Redesigning a minibinder against a gamma-glutamylcyclotransferase family protein

Target, a gamma-glutamylcyclotransferase family protein from Henriciella sp.: MSTKTVKQDVPAARLYFAYGSNLKTEQLEKRVGPVEPVALARLDDYKLVFNRRGSYRPGGVASIKPYKASTVYGVVFKLGEEAFSKLDEIEDPAAYERVPLTVTTEDGKPLRCQTYVAFPQGYFPPSPAYLDIIREGAREHGLPPDYVRALGRRQVLQEAA

Starting minibinder, 73 residues: MTLEEAVKLMFEIDNRRGVDLPEELSKMSKKQAVQFIKEFVDNFLDPEEDLGDFDIDEIPNEKIAEVINKFIQ

Computed backbone of the complex, before any changes:
């Protein structure tokens, strides 16, 4: 496990940093009920990676790992009651670990929240469809245009017809 | 660790998951295969744990391609 969890006090109980397909609000709400995007944020010295094979889909699933001079952008959502319990089931505790972290909001302030990090297996490029969901979510929330363009340049799984 | 050893390590990692990486690389263009190897390092490998002083960004793309070709014939 290369991703590190920073030890912290009790986290903000309902704050979730999304960086993958849950950036798409419609998808997230279908999974966990009503949510509120409360901040655009970045996680400095981390890289968006595809380091685990999807359990029931072709291609890799998104995670993050420490990586100097790289930045992951995402959205902090305020979640409703029991939403983290629902996310824990959806993210499969054999595949993802819920961890606390501190992200930086657009105005430079630290914000304590929780996210999910995959247990790594290797390198598995995402399917085009999965990557498109991430890009759609990133565009929906207005993440930096250069970041969205860079997502579009990530290597994808070549699907068989 | 050398580039050749890193590439062999990647093959072993994928093999544990039932993935034939040499075959997958042989289906790619030269440019795609080189990028795949670079992304494998960036997305998965940990320099402190896996690579020692190895730095893929300091290796010319042509050298990476040569090493790949040795394994996929």

The target site combined strand residues K47, V49 and K65 with loop residues F50, Y67, P120 to P125, R154 and Q155. The binder met it mainly through helix 3, with help from helix 1. All structures and outcomes here were predicted by computation, and none was tested experimentally.

1. R17Y replaced a binder arginine in helix 1 that rested against target Q121. The substitution was expected to lower affinity sharply. No reliable binding arrangement emerged, so the starting design stayed. A rigid aromatic ring may have fitted poorly beside this target loop.

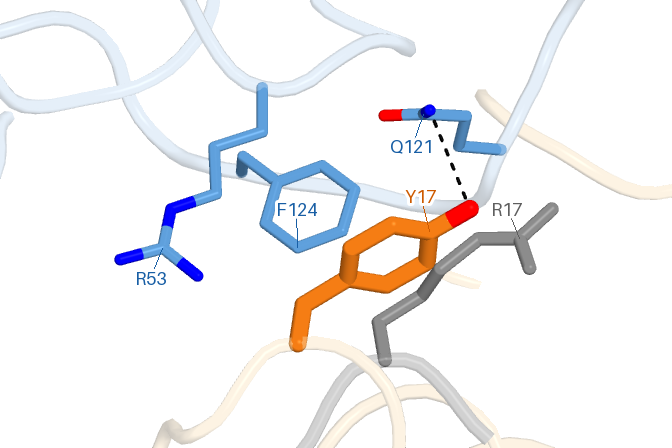
Binder substitution R17Y near target R53, Q121 and F124, with the old side chain gray, the new one orange and target residues blue. These views use one predicted model apiece and draw its polar contacts as dashes; the text goes by what most predictions agree on, which may be fewer bonds.

2. I13K, R17K and Q32E were made together. In binder helix 1, I13 had grazed target Q121 and G122 while R17 lay against Q121; in helix 3, Q32 had a backbone hydrogen bond to target Q155. My read on the prediction was a probable loss in affinity. The complex could not be modelled with confidence, no single substitution could be blamed, and all were dropped.

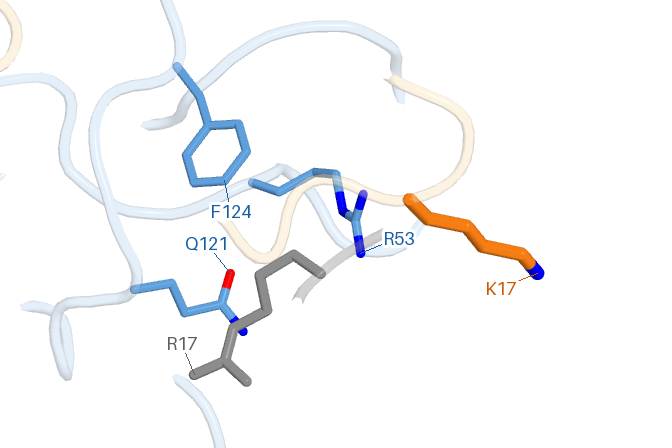
Binder substitution R17K, laid onto the earlier design's pose, near target R53, Q121 and F124.

3. F44M changed a phenylalanine at the end of binder helix 3 that lay across target P120, Q121 and G122. With this variant, binding was expected to decrease greatly relative to the working design. Its placement was uncertain, and it was discarded. Methionine is also hydrophobic, so greasiness alone seemed insufficient here.

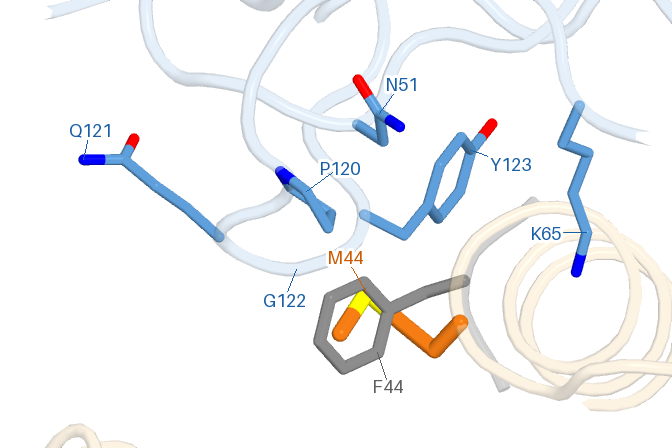
Binder substitution F44M near target N51, K65 and P120 to Y123.

4. F44V exchanged the same binder ring, with its contacts to target P120 through G122, for valine. With this substitution, predicted binding was much poorer. Again no dependable complex formed, and F44 stayed. Both results suggested that a broad, flat ring suited the proline and neighboring backbone better than a flexible or short branched side chain.

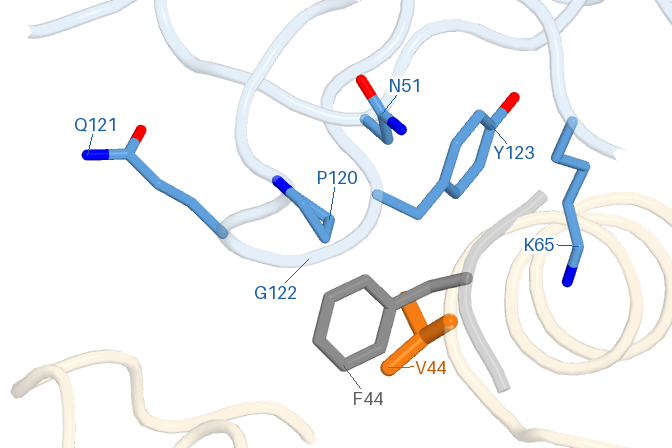
Binder substitution F44V near target N51, K65 and P120 to Y123.

5. The next design combined R17S, D42Y and N43E. Binder R17 had touched target Q121. In helix 3, D42 had contacted target K47, K65 and Y67, while N43 had leaned on target V49 and Y123 and hydrogen-bonded to R154 and the F50 backbone. The combination was expected to lower affinity severely and was rejected. It yielded no trustworthy model of the interface. Larger side chains at 42 and 43 might have crowded the site, but neither was tested alone.

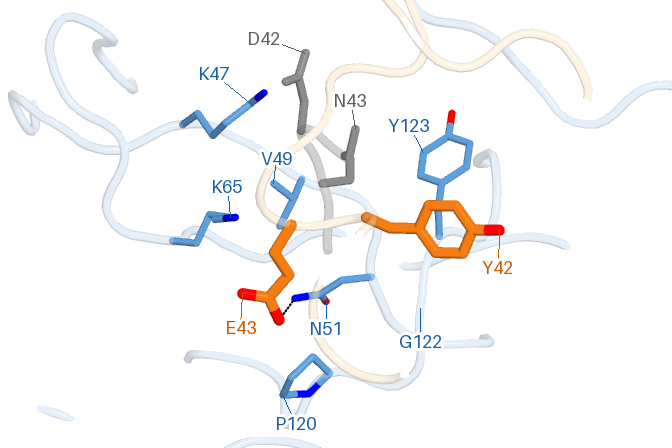
Binder substitutions N43E and D42Y near target K47, V49, K65 and Y123.

6. N43D put a negative charge on the binder residue that touched target V49, F50, Y123 and R154. I read the prediction as a large gain in affinity. D43 formed salt bridges with target K47 and R154, while retaining the V49 and Y123 contacts and the hydrogen bond to the F50 backbone. Aspartate has nearly the shape of asparagine, so it probably matched the basic neighbors without disturbing the fit. Elsewhere, binder Q35 gained a hydrogen bond to the target R153 backbone, and binder E39 hydrogen-bonded to target Y123 and touched R154, although binder Q32 lost its bond to target Q155. This became the working design.

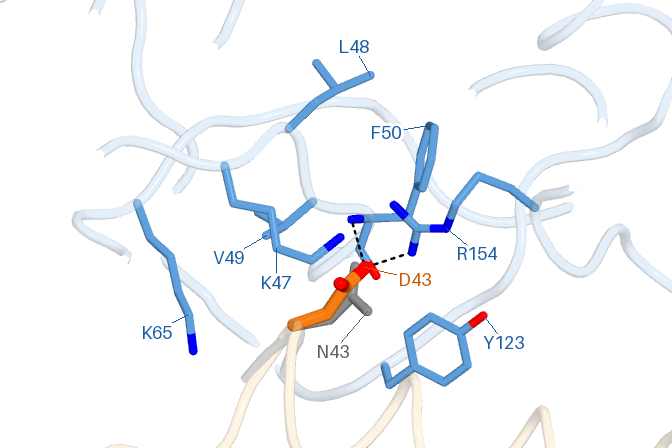
Binder substitution N43D near target K47, V49, F50, Y123 and R154.

7. F36L altered a binder helix 3 residue nestled against target Y123, P125 and Q155. For this variant, binding was expected to fall far below that of the working design. The binder could not be placed reliably, and F36 was retained. Leucine probably offered too little flat surface for the target's tyrosine and proline rings.

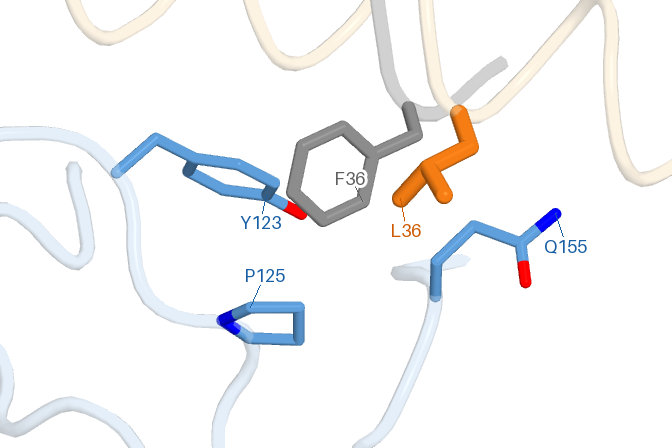
Binder substitution F36L near target Y123, P125 and Q155.

8. F40Y, D42N and N61D came together. Binder F40, in helix 3, had rested on target Y123, D42 had hydrogen-bonded to target K65 and Y67, and N61, in helix 5, had no lasting target contact. With these substitutions, modelled binding was poorer, and the design was set aside. Y40 and N42 preserved the earlier contacts, D61 stayed off the interface, and binder R17 newly touched target F124. The contacts did not explain the decline.

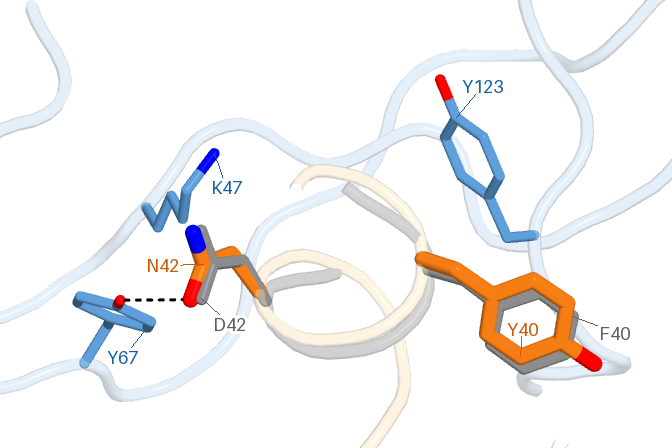
Binder substitutions D42N and F40Y near target K47, Y67 and Y123.

9. F71Y added a hydroxyl to a binder helix 5 residue that did not consistently touch the target. It was expected to leave affinity essentially intact. Y71 also stayed clear of the target, which probably explained the indifference, and it was not adopted.

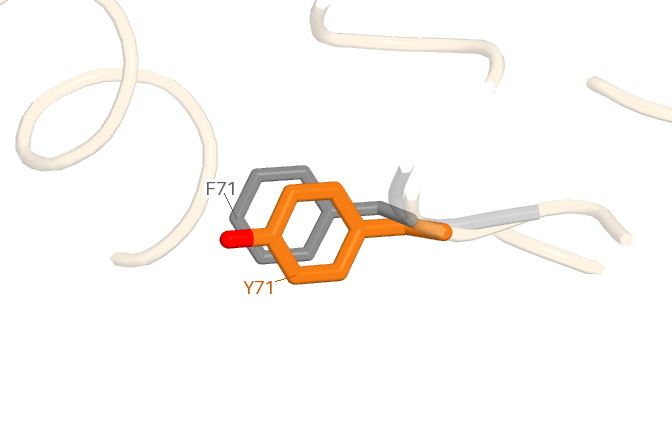
Binder substitution F71Y, with no target residue close enough to be drawn.

10. This design carried R17N, F40Y and E49K. Binder R17 had touched target Q121 and made a backbone hydrogen bond to target R53, F40 had lain against target Y123, and E49, in helix 4, had no regular target partner. My read on the prediction was a probable gain in affinity. N17 kept the R53 bond, hydrogen-bonded to the Q121 backbone and contacted target F124. Y40 still met Y123, and K49 remained outside the interface. A short amide able to pair with the loop backbone offered a plausible explanation, but no variant isolated it. All three substitutions joined N43D in the working design.

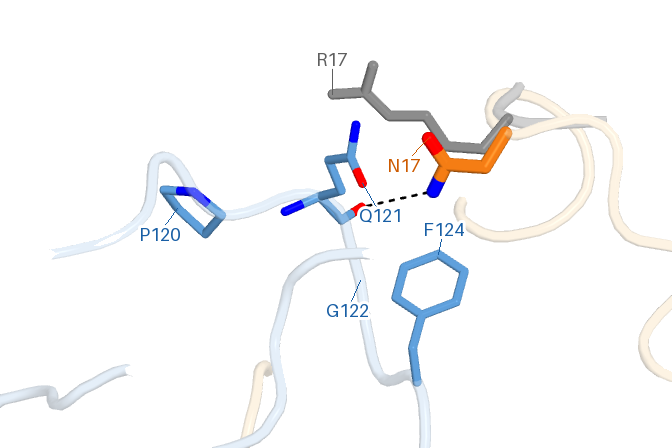
Binder substitution R17N near target P120, Q121, G122 and F124.

11. L45F changed the binder loop residue just after helix 3, whose backbone hydrogen-bonded to target K65. With this variant, binding was expected to stay level with the working design. F45 kept that bond, and binder Y40 picked up a contact with target G122. A bond made through the backbone presumably gained little from a larger side chain. L45 stayed.

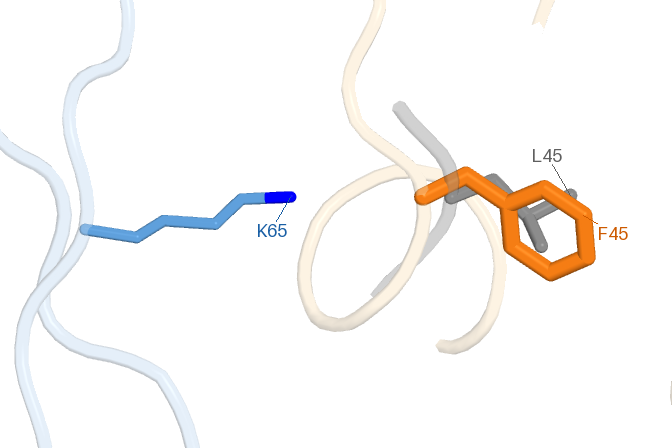
Binder substitution L45F near target K65.

12. A33R, D42N and L45F were combined. Binder A33, in helix 3, had no persistent target contact, D42 had engaged target K65 and Y67, and L45 had bonded to K65. With these changes, predicted binding was comparable, and none was carried forward. R33 found no stable partner, N42 and F45 preserved the existing contacts, and binder Y40 again reached target G122. The charge at 42 thus seemed dispensable in this setting, since an amide could also hydrogen-bond to Y67.

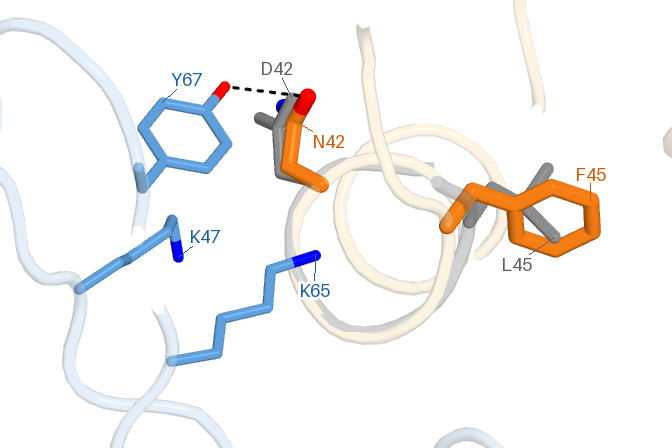
Binder substitutions D42N and L45F near target K47, K65 and Y67.

13. F54L replaced a binder loop residue that lay outside the interface. It was expected to leave affinity about where it was. L54 likewise made no sustained contact with the target, the likely reason it mattered so little. The working design was unchanged.

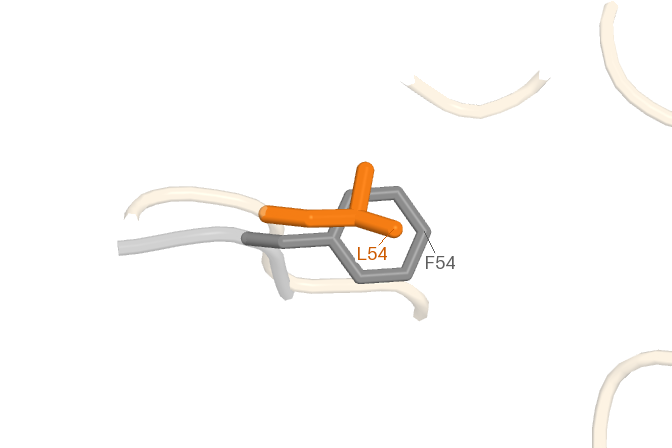
Binder substitution F54L, with no target residue near enough to be shown.

14. I13Q, E39Y and L45N were made together. Binder I13 had brushed target Q121 and G122, and L45 had bonded to target K65. Binder E39, in helix 3, had a salt bridge with target R154 and hydrogen bonds to target Y123 and the Q155 backbone. I read the prediction as a large loss in affinity. No credible bound arrangement was found, and the design was dropped. Removing the glutamate's charge and polar network was a plausible cause, though the other substitutions could have contributed.

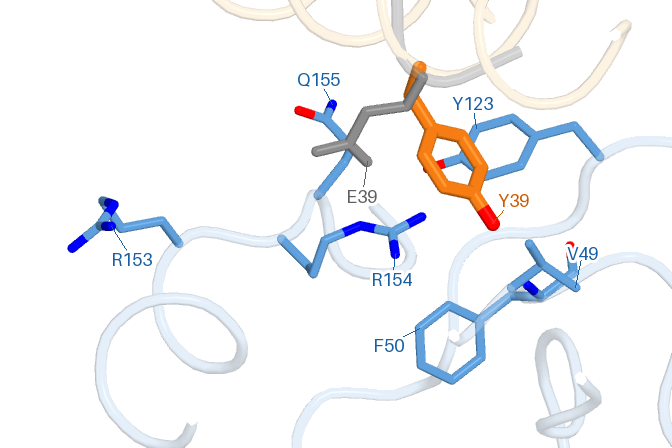
Binder substitution E39Y, laid onto the earlier design's pose, near target Y123, R153, R154 and Q155.

15. F36W enlarged the binder ring that sat against target Y123, P125 and Q155. For this variant, binding was expected to remain level with the working design. W36 held the same partners, while the hydrogen bond from binder Q32 to target Q158 and the salt bridge from binder D43 to target K47 disappeared. Taken with F36L, this suggested that the position needed an aromatic face but drew no net benefit from a larger one. F36 was kept.

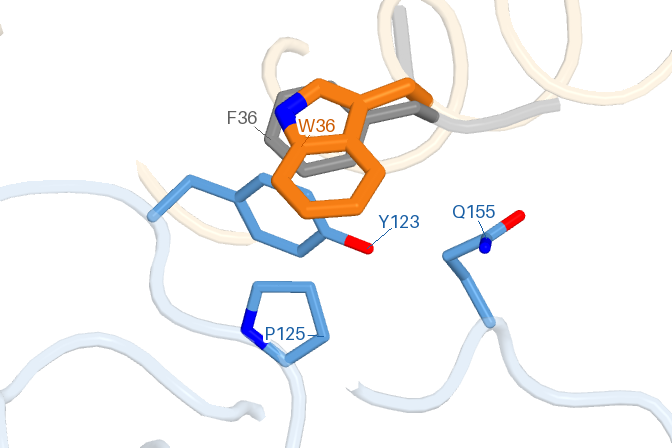
Binder substitution F36W near target Y123, P125 and Q155.

16. K27F, D42W and F44S were introduced together. Binder K27, in helix 2, had been off the interface, D42 had bonded to target K65 and Y67, and F44 had covered target P120 through G122. With these substitutions, predicted binding was much poorer, and they were rejected. F27 stayed away from the target, W42 kept only the backbone bond to K65, and S44 touched only G122, hydrogen-bonding to its backbone. Binder Y40 also reached G122, but binder N17 and E39 lost their close packing with target F124 and R154, respectively. The result agreed with the earlier losses at 44, although giving up Y67 may also have mattered.

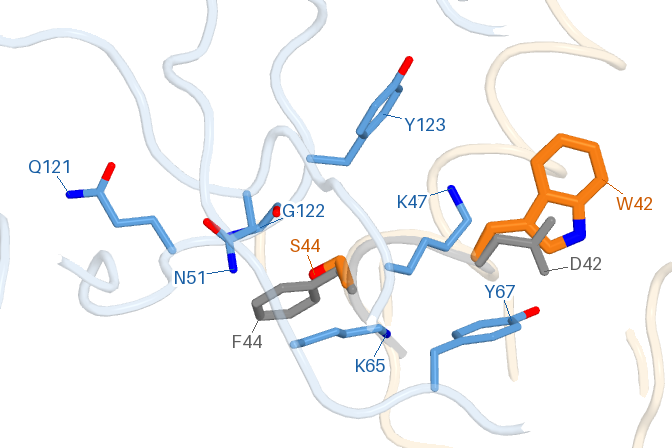
Binder substitutions F44S and D42W near target K65, Y67, Q121 and G122.

The best design overall carried R17N, F40Y, N43D and E49K. Its interface was modelled with confidence, and it was predicted to bind far better than the start.

Final sequence: MTLEEAVKLMFEIDNRNGVDLPEELSKMSKKQAVQFIKEYVDDFLDPEKDLGDFDIDEIPNEKIAEVINKFIQ

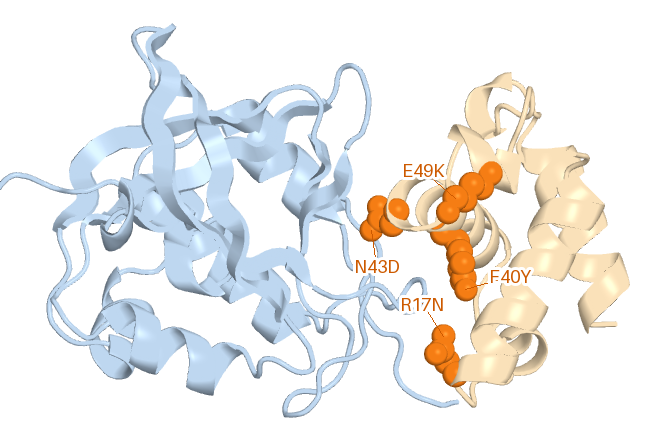
The whole final complex, with the target pale blue, the binder pale orange and side chains that differ from the start as orange spheres.

For this target, the predictions favored a binder helix 3 that combined acidic and aromatic side chains. The clearest gain came from aspartate at 43, between target K47 and R154. Glutamate at 39 also engaged target R154, and aspartate or asparagine at 42 could hydrogen-bond to target Y67. The target loop from P120 to P125 was best matched by rings: phenylalanine at binder position 44 and phenylalanine or tryptophan at 36, with phenylalanine or tyrosine at 40 resting on target Y123. Asparagine at 17 appeared to suit the same loop, though it was tested only alongside F40Y and E49K.

The predictions argued against nonaromatic residues at binder positions 36 and 44 and against tyrosine at 17. Less certainly, they disfavored bulky rings at 39 and 42 and glutamate at 43. Single substitutions at 45, which bonded through its backbone, and at 54 and 71, outside the interface, brought no predicted benefit.